User: The target is a DUF6984 family protein from Alphaproteobacteria, with this sequence: MSVESPHHDHDGLRRLRSSEIALLKELLSKCSSLHLIDGGLDDILVRDMNDGGMGSILFSGDENRIIGGSIVDADYFDSDGVLVNISVNVDNSGKIYEVDFWKVDFSPLLVYPCPDSIKIHPTPVQCSTISG

The starting design is a 75-residue minibinder: LPPGLRPMSDEARLAQMIKGARRLARMLAAAGESDESRERYLIAFDPAKEVFGEILGRPLSDEEFRRIVDELARQ

The predicted pose of the binder on its target:
Amino acid sequence: MSVESPHHDHDGLRRLRSSEIALLKELLSKCSSLHLIDGGLDDILVRDMNDGGMGSILFSGDENRIIGGSIVDADYFDSDGVLVNISVNVDNSGKIYEVDFWKVDFSPLLVYPCPDSIKIHPTPVQCSTISG
Amino acid sequence: LPPGLRPMSDEARLAQMIKGARRLARMLAAAGESDESRERYLIAFDPAKEVFGEILGRPLSDEEFRRIVDELARQ
Repeated sequence: MSVESPHHDHDGLRRLRSSEIALLKELLSKCSSLHLIDGGLDDILVRDMNDGGMGSILFSGDENRIIGGSIVDADYFDSDGVLVNISVNVDNSGKIYEVDFWKVDFSPLLVYPCPDSIKIHPTPVQCSTISG
Repeated sequence: LPPGLRPMSDEARLAQMIKGARRLARMLAAAGESDESRERYLIAFDPAKEVFGEILGRPLSDEEFRRIVDELARQ
């Protein structure tokens, strides 16, 4: 067995955790943006971003892609009362680039948000053309 | 702030704060039709203002923080 583990890169290229899947589904539910993950969430590979334990994850994709913008913004308060901002950012092709967490005092996350604990902000791109 | 518990370098914190300032500016513009709503967000962001002041070497007033956020959001 080699010393290197190609499927387990530095910083832990990995599949989404169940808590991350649940959060992502909630974040994307109002804008019909679930089509961005129609290939199934179980096969998506991510890595933890080196953000001091705030929980941000980077989606695998083309290395030449450019971050485009946020399609969903949300927040919640961690168990220590500190505000945490969450953003789903897409690349210039509209594919998910990252889920960015910013705990505003830069301390690590204490409690990962449950879907029912977040408040989705009114600033995200509107999904005005859905039927049903 | 606990001494010795620094999760990120100043450079990385500044980069994250630039991204966050742009997000804050958009949130304040969207929710900022109410002065009360804007004030509540500024209060909730007070820990970020404190970190900005630490990096810049002096405390920031709310007005200074707002101007910095607005300027960063234009970039």

Where does it sit?

Expert: Two binder helices lie against target strands carrying Leu83, Asn85, Asp100, Trp102 and His121, beside loops carrying Asp51, Val104 and Phe106. All structures and binding effects discussed here come from computation, not from measurement.

User: Each step is compared with the parent, the best design so far. What does the binder mutation p.Arg26Gln do?

Expert: Arg26, in helix 1, only grazes target Ser70. Predicted affinity is essentially unchanged, so the parent stays. Glutamine just brushes target Asp73 and Pro124, suggesting that neither side chain contributes much.

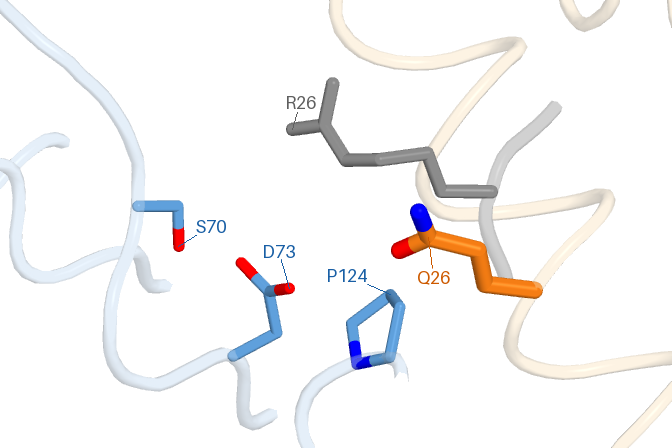
The p.Arg26Gln site, with the old side chain gray, the new one orange, and target Ser70, Asp73 and Pro124 blue. Dashes in these pictures mark polar contacts in a single prediction; the text counts only contacts that most of the models share.

User: And p.Phe45Gly?

Expert: Phe45, in helix 2, rests against target Leu83, Trp102 and Val104. Predicted affinity decreases sharply. No reliable pose emerges; glycine probably removes hydrophobic cover and loosens the helix.

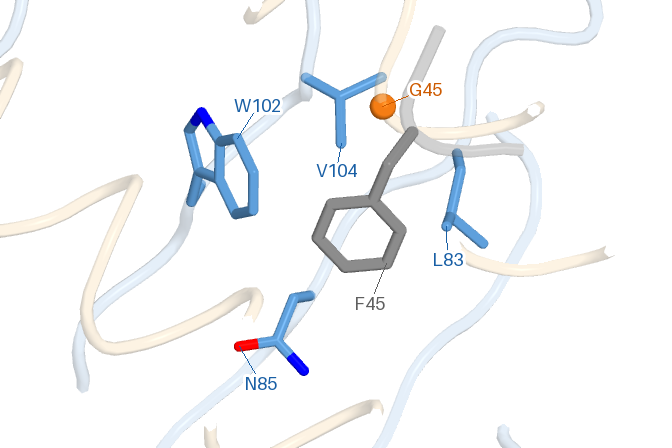
The p.Phe45Gly site with target Leu83, Trp102 and Val104.

User: What about p.Ala30Leu?

Expert: Ala30, in helix 1, has no consistent target contact. The mutation is predicted to be harmless, but is not kept. Leucine reaches target Pro124 while binder Tyr41 stops packing against target His121, perhaps an even trade.

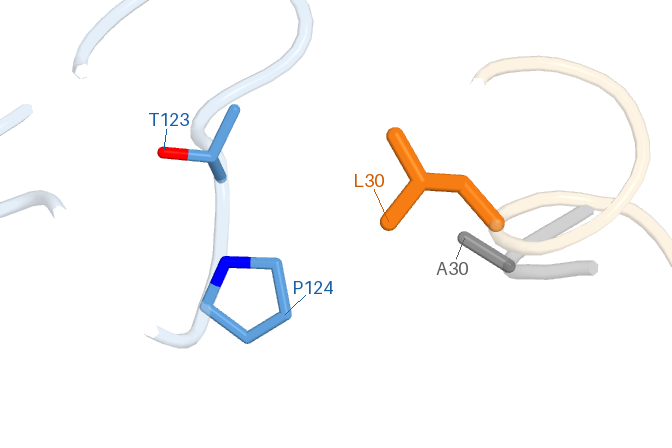
The p.Ala30Leu site with target Thr123 and Pro124.

User: And p.Ala30Asn?

Expert: Replacing the same unengaged alanine, this is predicted to be helpful and gives the new parent. Asparagine hydrogen-bonds to target Asp73 and meets His121, while binder Leu24 settles against target Trp102. A polar contact that leucine cannot make may explain the difference.

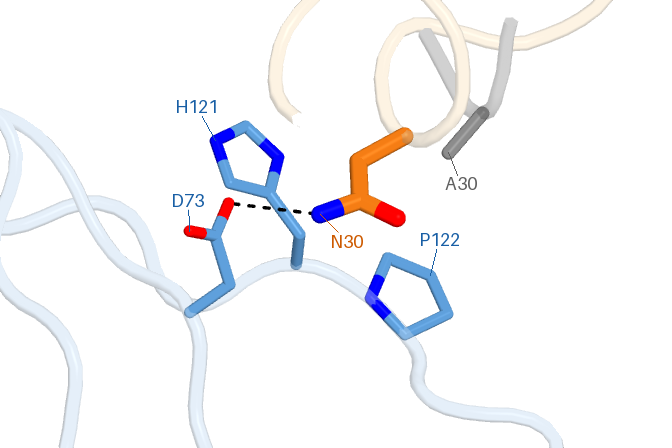
The p.Ala30Asn site with target Asp73 and His121, the old binder overlaid on the new pose.

User: What happens with p.Ala44Val + p.Ala48Phe?

Expert: In helix 2, Ala44 touches target Phe77 and Leu83, and Ala48 touches target Val104. The pair is predicted to be very harmful. The binder cannot be placed confidently; crowding is plausible, though neither mutation can be singled out.

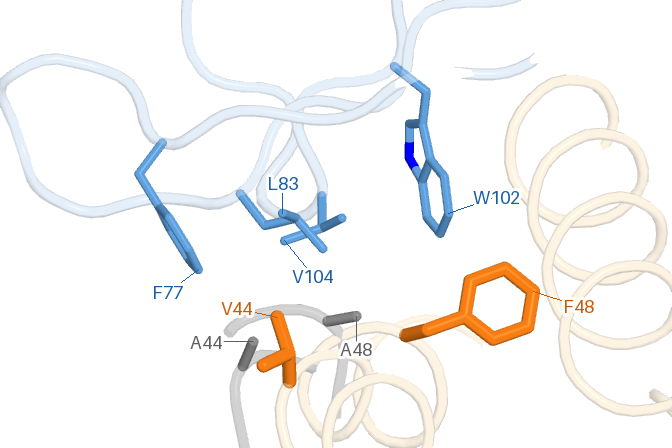
The p.Ala44Val + p.Ala48Phe sites with target Phe77, Leu83 and Val104.

User: And p.Arg38Ala?

Expert: Arg38, in helix 2, makes no lasting contact with the target. Predicted affinity decreases. Alanine makes none either, so direct contacts offer no explanation, although binder Arg23 loses hydrogen bonds to target Asn85 and Asp100.

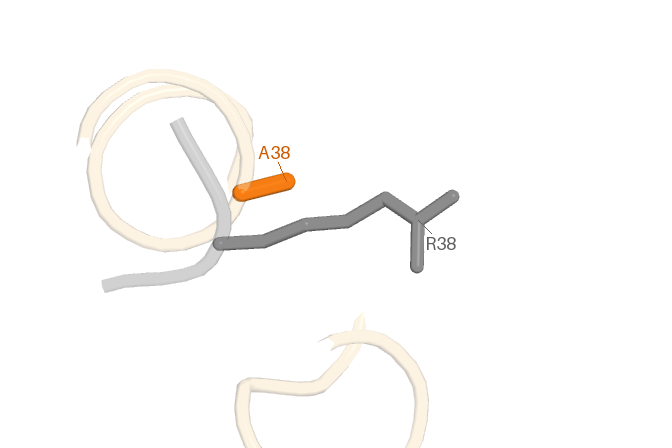
The p.Arg38Ala site, with no target residue near enough to draw.

User: How does p.Met27Ser fare?

Expert: Met27, in helix 1, lies against target Leu83, Asn85 and Trp102. This step is predicted to be harmful. The pose shifts and serine only skims target Asp73 and His121, probably leaving the hydrophobic patch poorly covered.

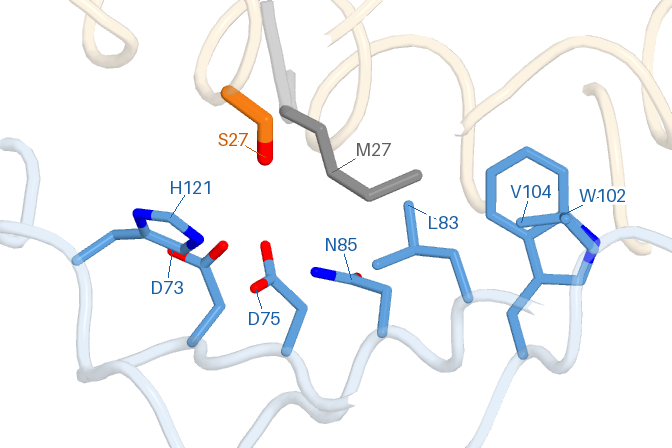
The p.Met27Ser site with target Asp73, Leu83, Trp102 and His121.

User: And p.Leu24His?

Expert: Leu24, in helix 1, leans on target Trp102. With histidine, predicted affinity decreases. The new ring finds no steady partner and the binder moves, suggesting that the tryptophan favors a nonpolar neighbor here.

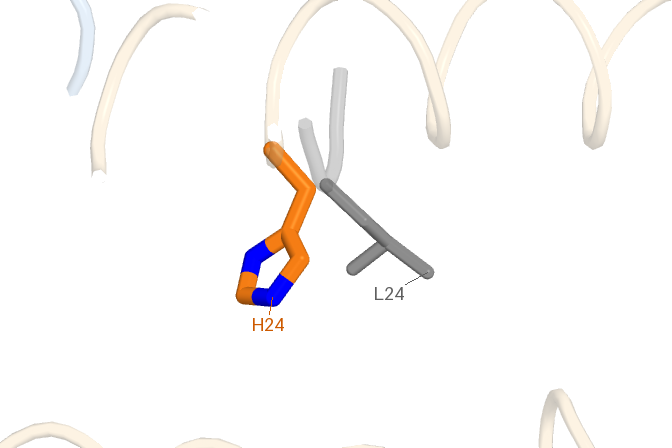
The p.Leu24His site, with the old binder overlaid on the new pose.

User: What about p.Met27Gln?

Expert: This again replaces the methionine touching target Leu83, Asn85 and Trp102. Predicted affinity decreases greatly. In a shifted pose, glutamine merely grazes target Asp73, Asp75 and His121. Short and long polar replacements both lose, so methionine's hydrophobicity probably matters.

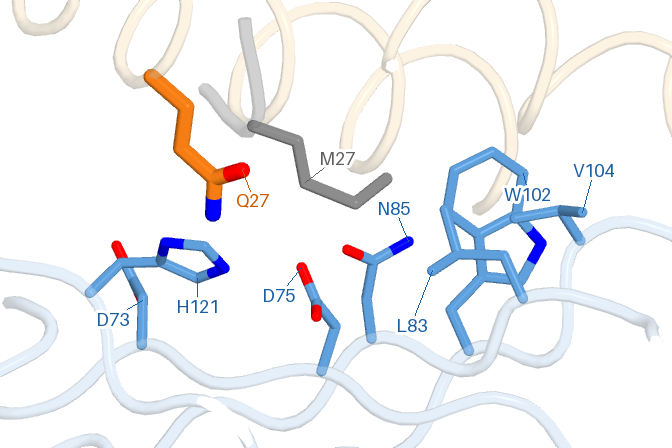
The p.Met27Gln site with target Asp75, Leu83, Trp102 and His121.

User: What does p.Arg23Lys do?

Expert: Arg23, in helix 1, forms a salt bridge with target Asp100, hydrogen-bonds to Asn85 and both residues' backbones, and touches Trp102. Predicted affinity increases greatly, making this the parent. Lysine keeps the salt bridge and tryptophan contact and hydrogen-bonds to target Asn85 and Ser87. Binder Lys19 gains packing against target Asp100 and Trp102, although binder Asn30 loses its hydrogen bond. Lysine's compact charged tip may fit this polar cluster better.

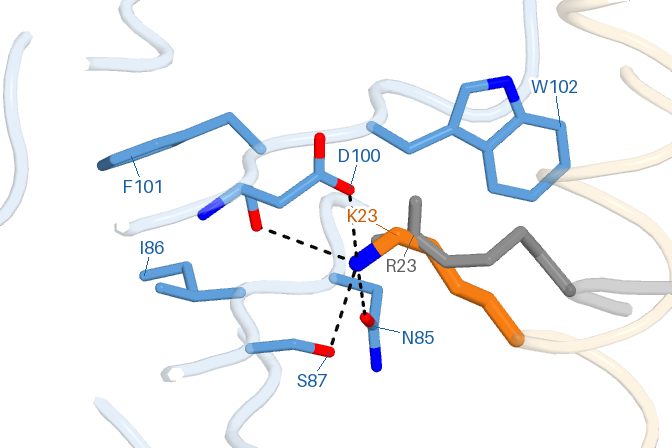
The p.Arg23Lys site with target Asn85, Ser87, Asp100 and Trp102.

User: And p.Ala48Gly + p.Phe52Trp?

Expert: These helix 2 residues touch target Val104 and Phe106, respectively. Together the mutations are predicted to be very harmful. The pose changes and neither replacement holds a contact. Glycine's flexibility, tryptophan's bulk or both could be responsible.

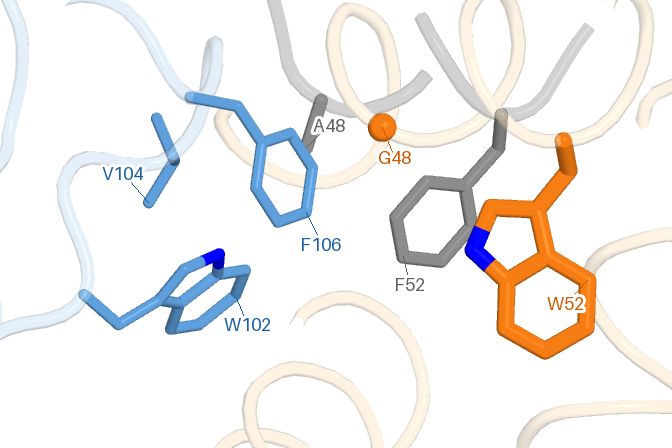
The p.Ala48Gly + p.Phe52Trp sites with target Trp102, Val104 and Phe106.

User: What about p.Gln16Leu + p.Gly20Ala?

Expert: In helix 1, Gln16 rests on target Phe106 and Gly20 hardly reaches target Trp102. Predicted affinity increases, and both mutations enter the parent. The binder repositions, with Leu16 against target Asp51 and Ala20 against target Trp102 and Phe106. Binder Pro2 and Leu5 also meet that phenylalanine. Added packing and a steadier helix are plausible reasons, but the credit belongs to the pair.

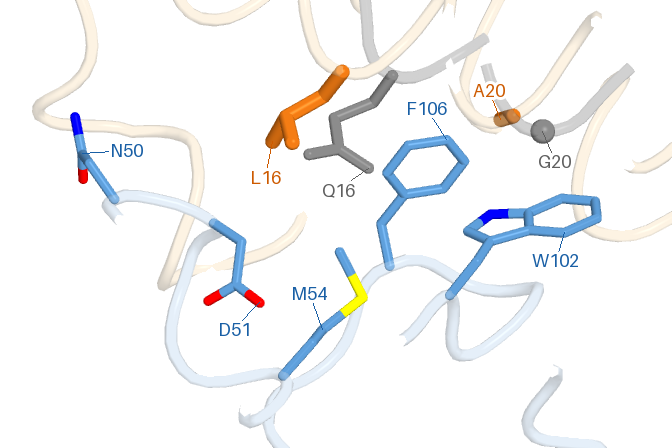
The p.Gln16Leu + p.Gly20Ala sites with target Asp51, Trp102 and Phe106.

User: And p.Ala20Arg?

Expert: Ala20 nestles against target Trp102 and Phe106. Predicted affinity decreases steeply. Arginine touches both rings, forms a salt bridge with target Asp100 and hydrogen-bonds to the Phe101 backbone. However, the pose shifts, and binder Met8 and Lys23 lose contacts. Accommodating its bulk apparently costs more than the new bonds return.

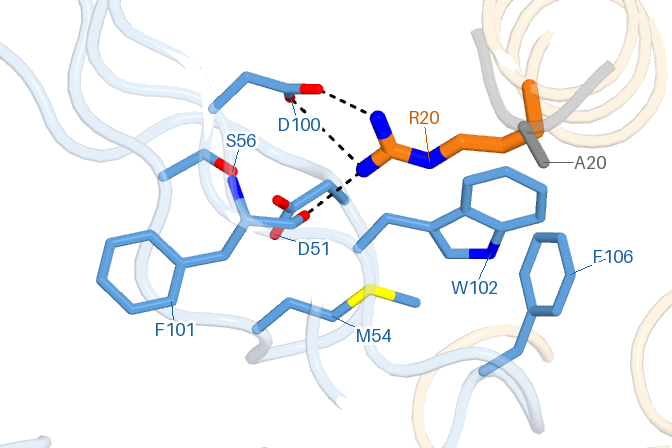
The p.Ala20Arg site with target Asp100, Phe101, Trp102 and Phe106.

User: How does p.Ala44Lys fare?

Expert: Ala44 now sits against target Trp102 and Val104. The mutation is predicted to be harmful. Lysine finds no stable contact, probably because a long, charged side chain suits this nonpolar spot poorly.

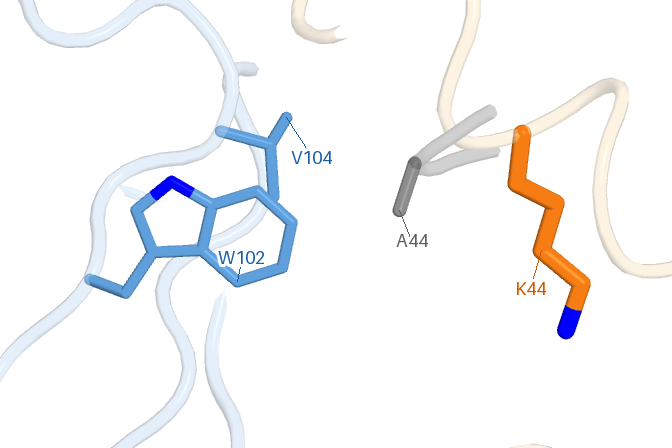
The p.Ala44Lys site with target Trp102 and Val104.

User: And p.Arg40Leu?

Expert: Arg40, in helix 2, forms salt bridges with target Asp73 and Asp75 and touches His121. Predicted affinity holds about level, and the parent stays. Leucine lies against target Asp75 and Leu83, so packing may compensate for the lost charge pairing.

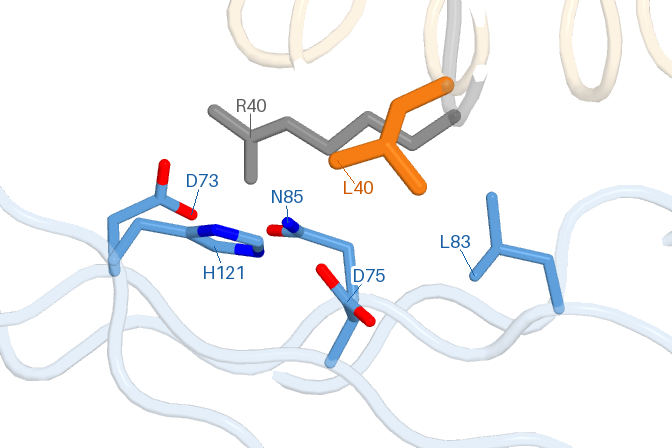
The p.Arg40Leu site with target Asp73, Asp75, Leu83 and His121.

User: What happens with p.Leu5Asp + p.Lys19Met?

Expert: Leu5, in a loop, touches target Phe106, while Lys19, in helix 1, forms salt bridges with target Glu98 and Asp100. Predicted affinity decreases. In the altered pose, aspartate has no steady partner and methionine only brushes target Trp102 and Phe106. Lost packing, lost charge pairing or both may be the cause.

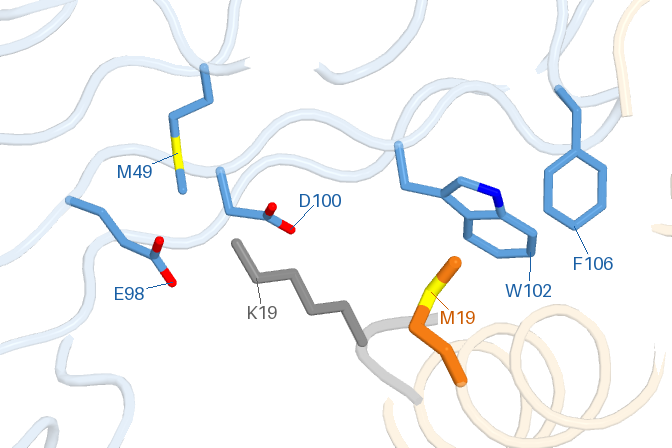
The p.Lys19Met site with target Glu98, Asp100, Trp102 and Phe106.

User: And p.Val51Pro?

Expert: Val51, in helix 2, contacts target Asp105 and Phe106. Proline is predicted to be very harmful. It touches the same residues, so the cause may lie in the backbone, where proline cannot donate a helical hydrogen bond.

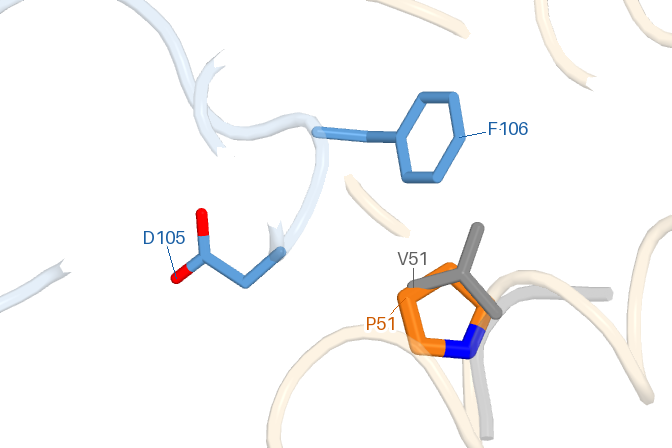
The p.Val51Pro site with target Asp105 and Phe106.

User: What about p.Leu16Glu?

Expert: Leu16 lies against target Asp51. There is a large decrease in predicted affinity. The binder shifts, leaving glutamate just grazing target Phe106, and binder Lys19 loses its salt bridge to target Glu98. Repulsion from target Asp51 is a likely reason.

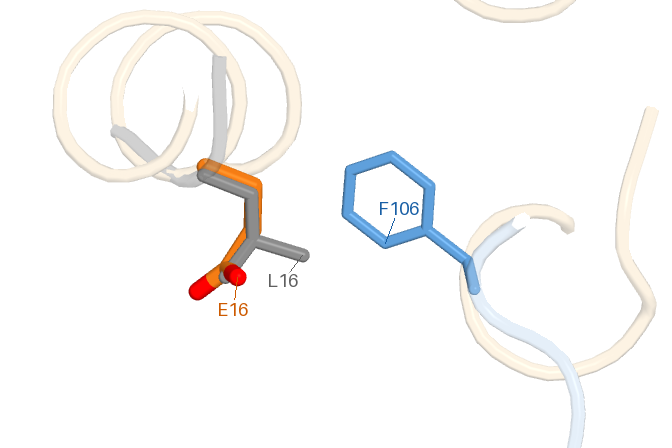
The p.Leu16Glu site with target Phe106, the old binder overlaid on the new pose.

User: And p.Glu36Leu + p.Ala48Leu?

Expert: In helix 2, Glu36 forms a salt bridge with target Lys119, and Ala48 touches target Trp102. This step is predicted to be strongly harmful. Leu36 holds no contact; Leu48 reaches target Trp102 and Phe106, while binder Phe52 loses the latter. Crowding or the missing salt bridge could explain it.

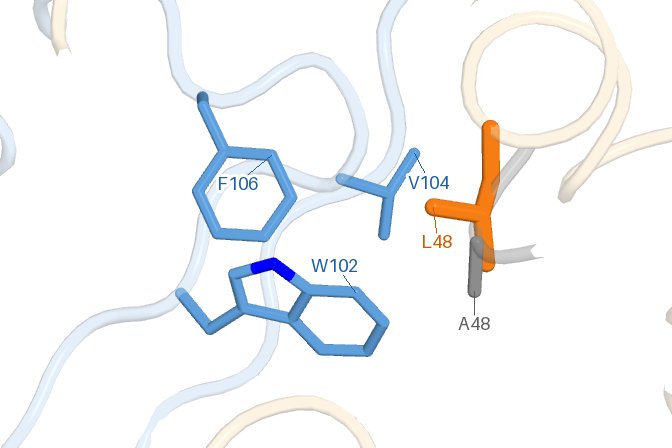
The p.Ala48Leu site with target Trp102, Val104 and Phe106.

User: Which design is best overall?

Expert: The one carrying p.Gln16Leu + p.Gly20Ala + p.Arg23Lys + p.Ala30Asn. Its predicted affinity is far above the start's, and its interface is modelled confidently. Its sequence is: LPPGLRPMSDEARLALMIKAARKLARMLANAGESDESRERYLIAFDPAKEVFGEILGRPLSDEEFRRIVDELARQ

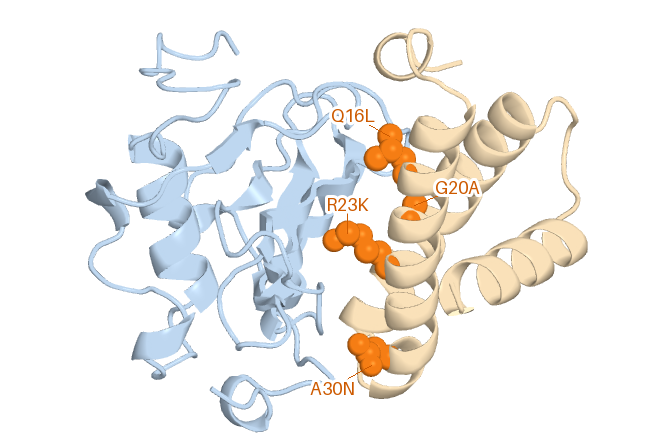
The whole final complex, with the target pale blue, the binder pale orange and side chains that differ from the start as orange spheres.

User: What does this target want from a binder?

Expert: The predictions favor lysines facing the target's acidic strand. Binder Lys23, the clearest single gain, engages target Asp100, Asn85 and Ser87, while binder Lys19 pairs with target Glu98 and Asp100.

They also favor nonpolar cover over target Trp102, Val104 and Phe106: small alanines at binder positions 20, 44 and 48, surrounded by Leu5, Leu24, Met27, Val51 and Phe52. Binder Leu16 and Phe45 are worth retaining, though evidence for positions 5, 19, 48 and 52 comes only from paired mutations. Binder Asn30 is predicted to help when introduced but has no steady contact in the final model, and positions 26 and 40 tolerate the replacements tried.

In the binder, the predictions argue against polar residues at 24 and 27, long charged ones at 20 and 44, glutamate at 16, alanine at 38, glycine at 45 and proline at 51.